# Varying a two-helix minibinder against a cyanobacterial acyltransferase

The site on this acyltransferase from Cyanobacteriota posed a mixed chemical problem. A helix presented aliphatic side chains beside charged ones, while a nearby loop offered aromatic rings and polar groups. A 63-residue minibinder had to cover the nonpolar surface without stranding the polar groups around it.

Target sequence, possibly one domain of the enzyme: MLELLRHQIRCPGLPLAVYREVAAHLRQVPGVDVGLVSQTAASFDYHQSQVGGLWIQYADASDALSRERVNQILAYYQNRYGAWEAETSQEMP

Starting binder: PSREEVIKIYKEFFQEGVKWIREEVRRQLPGASEAERQRVIKELVARLRREYEELEREALRNL

A model of the two together, with the target as the first chain:
Amino acid sequence: MLELLRHQIRCPGLPLAVYREVAAHLRQVPGVDVGLVSQTAASFDYHQSQVGGLWIQYADASDALSRERVNQILAYYQNRYGAWEAETSQEMP
Amino acid sequence: PSREEVIKIYKEFFQEGVKWIREEVRRQLPGASEAERQRVIKELVARLRREYEELEREALRNL
């Protein structure tokens, strides 16, 4: 199967507007695709962030500069809003 | 980016975010009345507007 794996991350309490800004920045990186993840709780809790996180997908041959740029963008938002966590049981890369 | 580009970007983000909110509320509250969904949408949109105003203000300060 040639289906690419998506890395899922979240930042607890991050506002929807910030998630969308992060996604816009990440989409500018060559070879990177990104989107928002719906809240996955058993019941919708609109008092918390409306977003369950981000998924990030690298093109199979994306270069090290693209991956480094993604990490720089994520670090910028981490410094302002808090740490990124893996959304699944898999560890973050 | 220029000041004009920043203003345009945040306006577009807000408009797209409102669309996302409407779609998400319909997905999450399919059994609710339209009045109930609109009340939730209104609340979430008001929050989003404040969030983007803060982000836009910060972005303009850093130009």

All structures and outcomes here were computed, and none was measured at the bench. Each candidate carried one swap and was compared with the parent, the best design up to that point.

## 1. L55Y

L55Y, in the binder's second helix, ranked far lower than the parent. Leu55 had rested on target Ala17 and Val18, whereas the tyrosine candidate could not be placed reliably. The larger ring probably did not fit against the target helix.

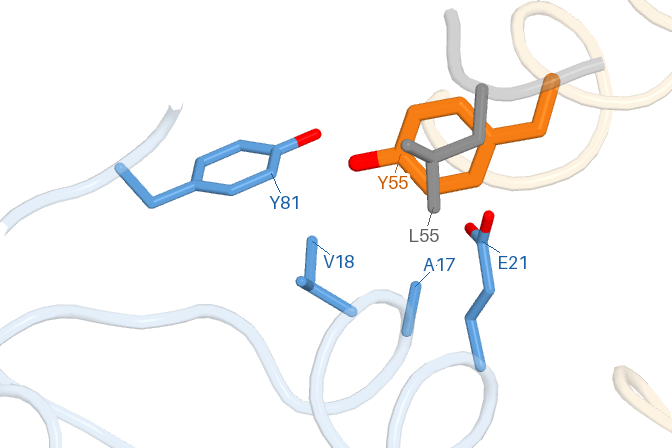
L55Y, with the old side chain in gray, the new one in orange, and target Ala17, Val18, Glu21 and Tyr81 in blue. Throughout, dashed lines are the polar contacts of just the one model drawn; the discussion ignores those that don't recur across predictions.

## 2. L48I

L48I, also in the second helix, was predicted to bind far worse. Leu48 had covered target Leu16 and Ala17, and isoleucine gave no dependable pose. Both are hydrophobic and equal in size, so branching closer to the backbone may have spoiled the fit.

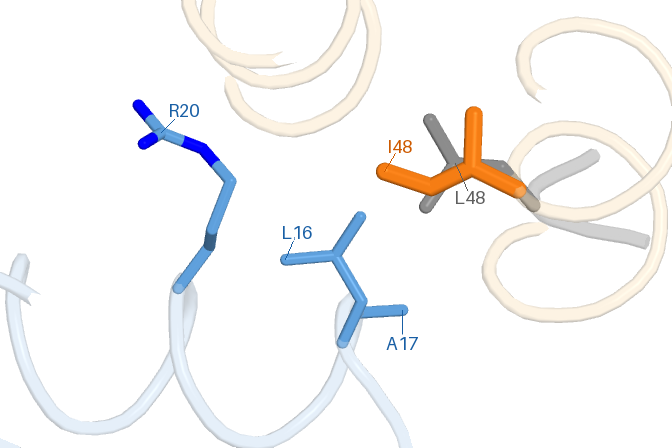
L48I beside target Leu16, Ala17 and Arg20.

## 3. E16G

E16G, in the first helix, came out ahead in the prediction and became the parent. Glu16 had formed a salt bridge with target Arg20, which glycine only grazed, but the backbone of binder Phe13 gained a hydrogen bond to that arginine. Removing the side chain may have let Arg20 settle closer to the helix.

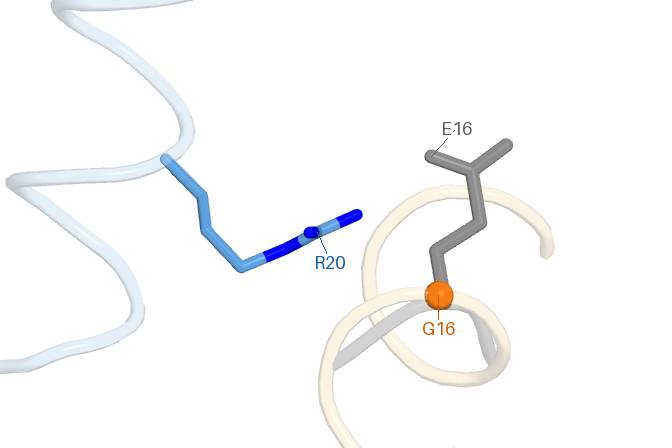
E16G beside target Arg20.

## 4. G17Q

Predicted binding was far weaker with G17Q. Gly17, in the first helix, had lightly touched target Leu16 and Arg20, and glutamine left the docking uncertain. The light contact may have marked a gap too narrow for a long side chain.

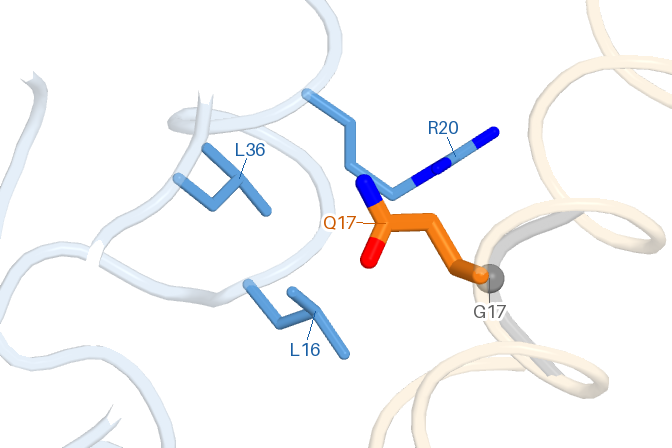
G17Q laid onto the parent's pose, with target Leu16, Arg20 and Leu36.

## 5. L48K

L48K fell far behind in the prediction. No reliable arrangement replaced the leucine's packing on target Leu16 and Ala17. Burying a charge there would be costly, though the isoleucine result suggested that shape mattered too.

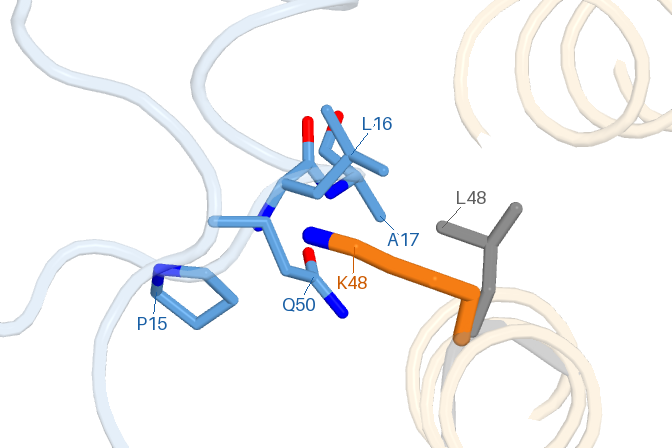
L48K laid onto the parent's pose, with target Pro15, Leu16, Ala17 and Gln50.

## 6. E24R

E24R, in the first helix, was far inferior by the score. Glu24 had hydrogen-bonded to target Ser38 and the backbone of Gln39. With arginine, the binder took a different pose, in which Arg24 met target Asp63, Leu65 and Ser66. A long, positive side chain may have suited the original location poorly, and its new salt bridge to Asp63 did not compensate.

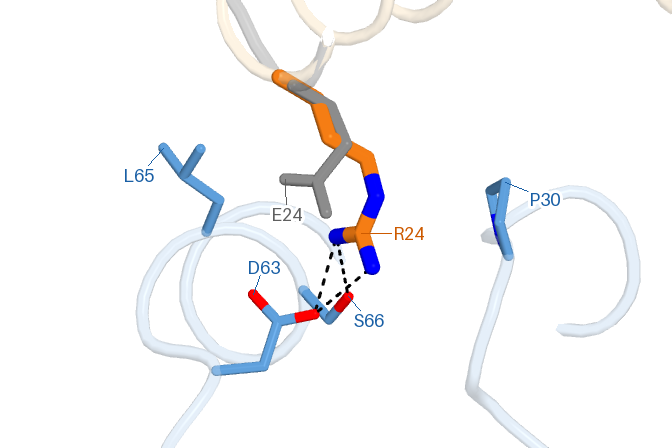
E24R with the old binder laid onto the new pose, near target Pro30, Asp63, Leu65 and Ser66.

## 7. F13D

F13D, in the first helix, was predicted to bind better and was carried forward. The ring's contact with target Ala24 disappeared, while the backbone hydrogen bond to Arg20 stayed. Binder Glu51 traded packing on target Ala17 for a hydrogen bond to the Leu16 backbone. Negative charge near Arg20 plausibly helped, although this structure showed no salt bridge from Asp13.

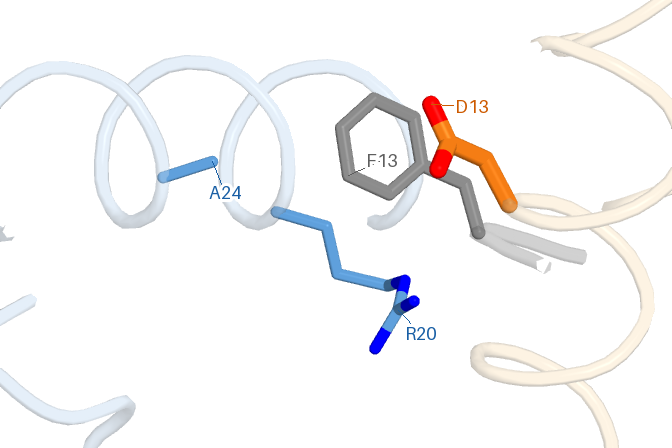
F13D beside target Arg20 and Ala24.

## 8. L44M

L44M, in the second helix, ranked about level with the parent and was not kept. Methionine retained the leucine's contacts with target Tyr46 and Gln50, reached Phe44 and added a backbone hydrogen bond to Gln50. Binder Glu43 and Arg47 also gained contacts on this loop, with no evident benefit.

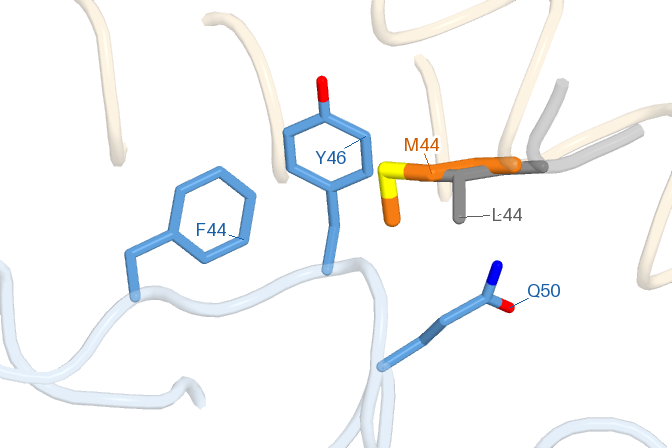
L44M among target Phe44, Tyr46 and Gln50.

## 9. Q28R

Q28R, at the end of the first helix, left predicted binding about the same, so glutamine stayed. Both residues lay against target Phe44, but the hydrogen bond moved from the Gln39 backbone to that of Ser43. Binder Val40 and Leu44 also reached the Phe44 ring. The loop appeared to accept either donor.

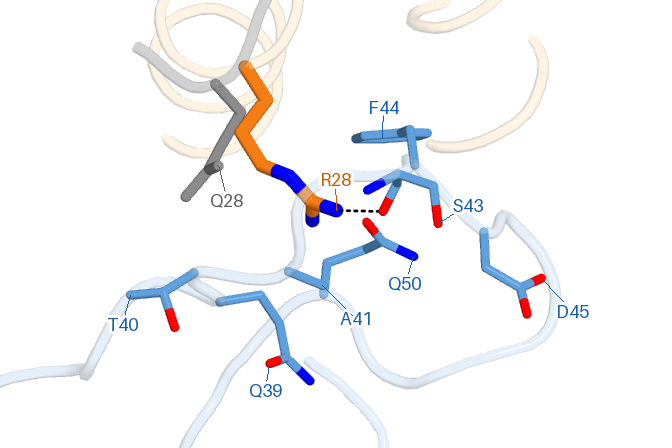
Q28R along the target loop, including Gln39, Ser43 and Phe44.

## 10. I9F

I9F, early in the first helix, ranked higher and became the parent. Ile9 had made no lasting contact, whereas phenylalanine reached target Ala24, probably covering surface vacated by F13D. Binder Asp13 now lay against target Arg20 and formed a salt bridge with it, which may also have contributed. Binder Glu51 returned to packing on target Ala17 and lost its bond to Leu16.

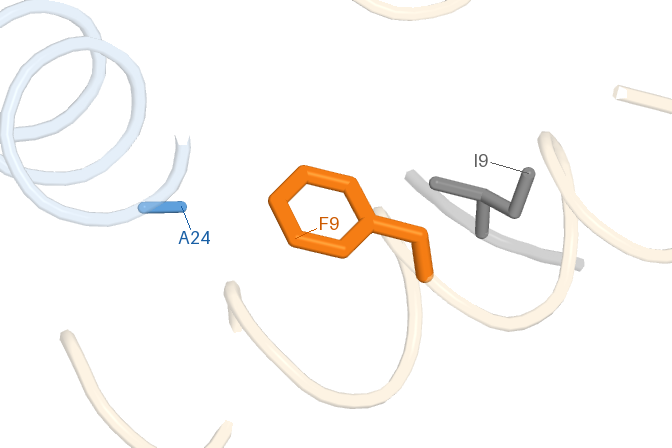
I9F beside target Ala24.

## 11. G17D

G17D was predicted to bind far worse. Glycine had sat close to target Leu16 and Arg20, and aspartate yielded no trustworthy complex. Even a charge complementary to the arginine was not tolerated, which again pointed to lack of room.

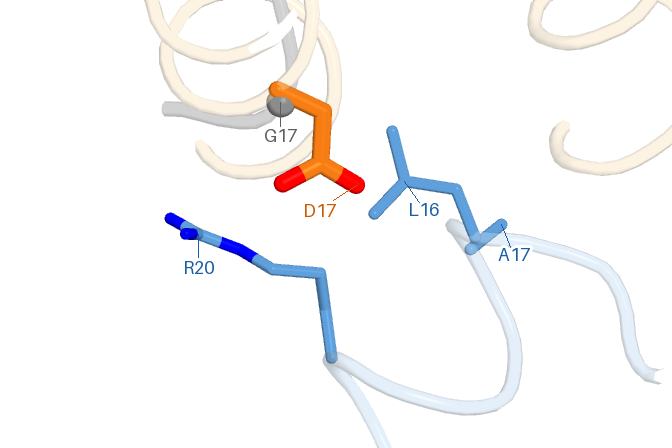
G17D beside target Leu16, Ala17 and Arg20.

## 12. R27S

R27S, late in the first helix, came out about even and was not adopted. Arg27 had hydrogen-bonded to target Ser38, while serine made no persistent contact. That bond seemed dispensable, perhaps because binder Glu24 also engaged Ser38.

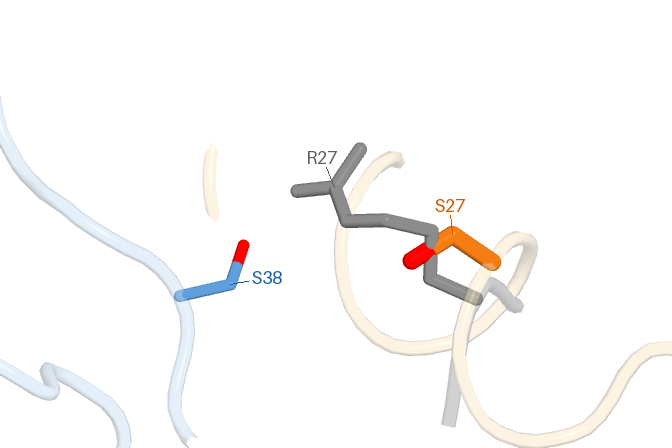
R27S beside target Ser38.

## 13. G17K

G17K ranked far lower. Where glycine had skimmed target Leu16 and Arg20, lysine left the binder without a convincing placement. Neutral, negative and positive replacements had now fared alike, making size the likeliest cause.

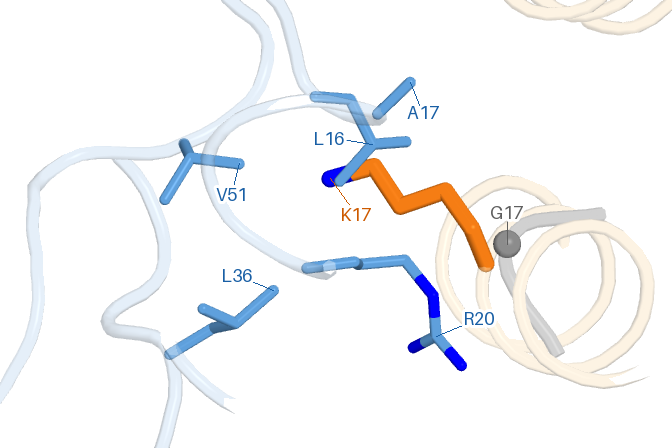
G17K laid onto the parent's pose, with target Leu16, Ala17, Arg20, Leu36 and Val51.

## 14. Y52K

With Y52K, in the second helix, predicted binding was weaker. Tyr52 had leaned on target Ala17 and hydrogen-bonded to Arg20. Lysine kept the alanine contact but put a positive charge near the arginine, probably exchanging an attraction for a repulsion.

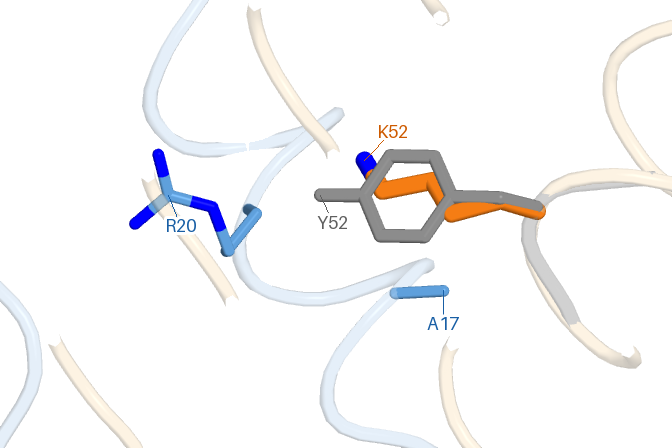
Y52K beside target Ala17 and Arg20.

## 15. E24V

E24V roughly tied with the parent, which was retained. Valine gave up the glutamate's hydrogen bonds to target Ser38 and Gln39 but packed against Ser38 and Phe44, while binder Gln28 reached target Ala41. Nonpolar contact may have offset the loss. The earlier arginine result was therefore hard to blame on missing hydrogen bonds alone.

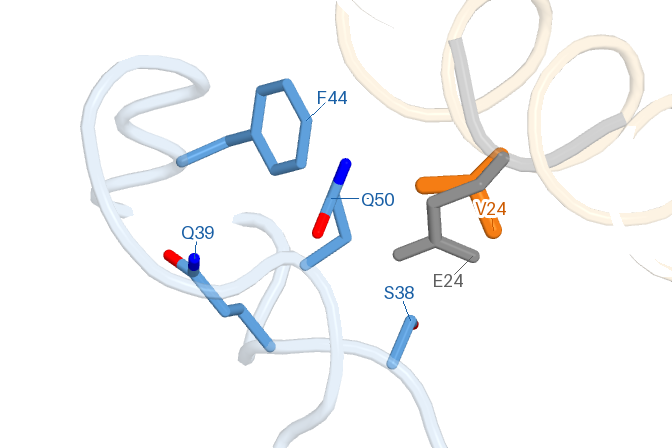
E24V near target Ser38, Gln39, Phe44 and Gln50.

## 16. R47K

R47K, in the second helix, made little difference to the ranking and was set aside. Arg47 had donated a hydrogen bond to the backbone of target Tyr46, whereas lysine only brushed Gln48 and Gln50. The bond apparently added little.

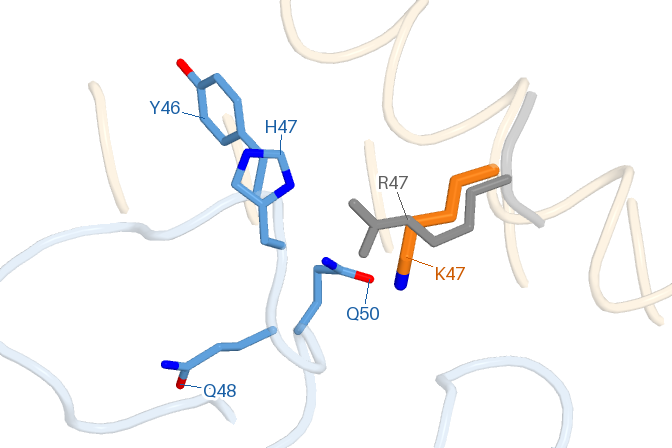
R47K near target Tyr46, His47, Gln48 and Gln50.

## 17. V40I

V40I, in the second helix, was predicted to bind about as well as the parent and was not kept. Both residues sat against target Tyr46, and the extra carbon found no new partner.

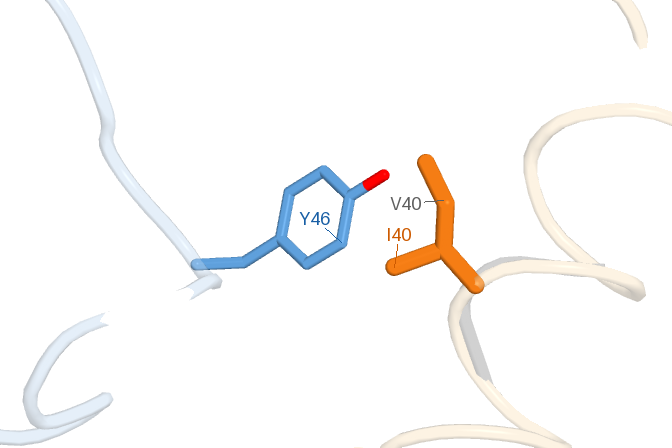
V40I beside target Tyr46.

## 18. R47L

R47L was comparable by the score, leaving the parent unchanged. Leucine lost the hydrogen bond to target Tyr46 and scarcely reached Gln50, and binder Glu51 stopped packing on target Ala17. Together with R47K, this suggested that position 47 needed neither the bond nor the charge.

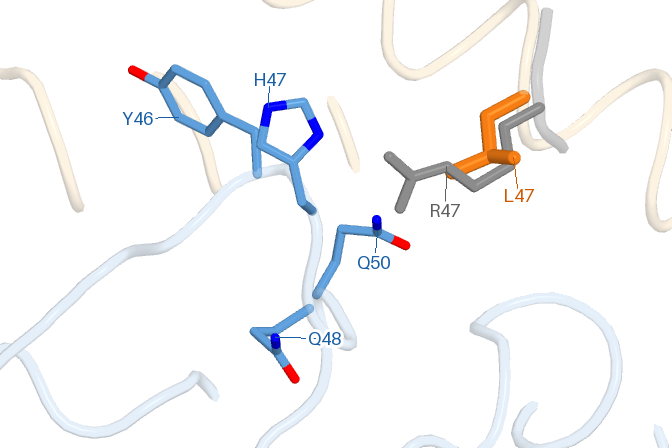
R47L near target Tyr46, His47, Gln48 and Gln50.

## The final design

The best design carried I9F/F13D/E16G. It ranked far higher than the start, and its interface was predicted with confidence.

Final binder: PSREEVIKFYKEDFQGGVKWIREEVRRQLPGASEAERQRVIKELVARLRREYEELEREALRNL

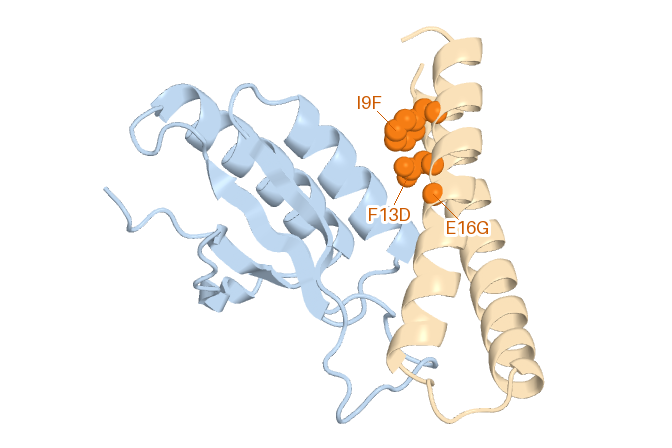
The final complex, with the target in pale blue, the binder in pale orange and the I9F/F13D/E16G positions as orange spheres.

## What this target wants from a binder

The predictions favored a close fit against the target helix bearing Leu16, Ala17 and Val18. On the binder, that meant glycine at 17 and leucines at 48 and 55. Every replacement tried at these positions ranked far lower, even isoleucine at 48.

Around target Arg20 and Ala24, the predictions favored binder Phe9 to cover the alanine, Asp13 and Tyr52 to engage the arginine, and glycine over glutamate at 16. Binder Tyr10, Trp20, Ile21, Glu51 and Glu58 also contacted the target, but were never varied, so their importance remained untested.

The target loop from Ser38 to Gln50 was more forgiving. Binder positions 24, 27, 28, 40, 44 and 47 each accepted a swap with little predicted change, whether contacts were added or lost. The changes to avoid, by these predictions, were added bulk at 17, altered shape or charge at 48, a large ring at 55, and long positive side chains at 24 or 52.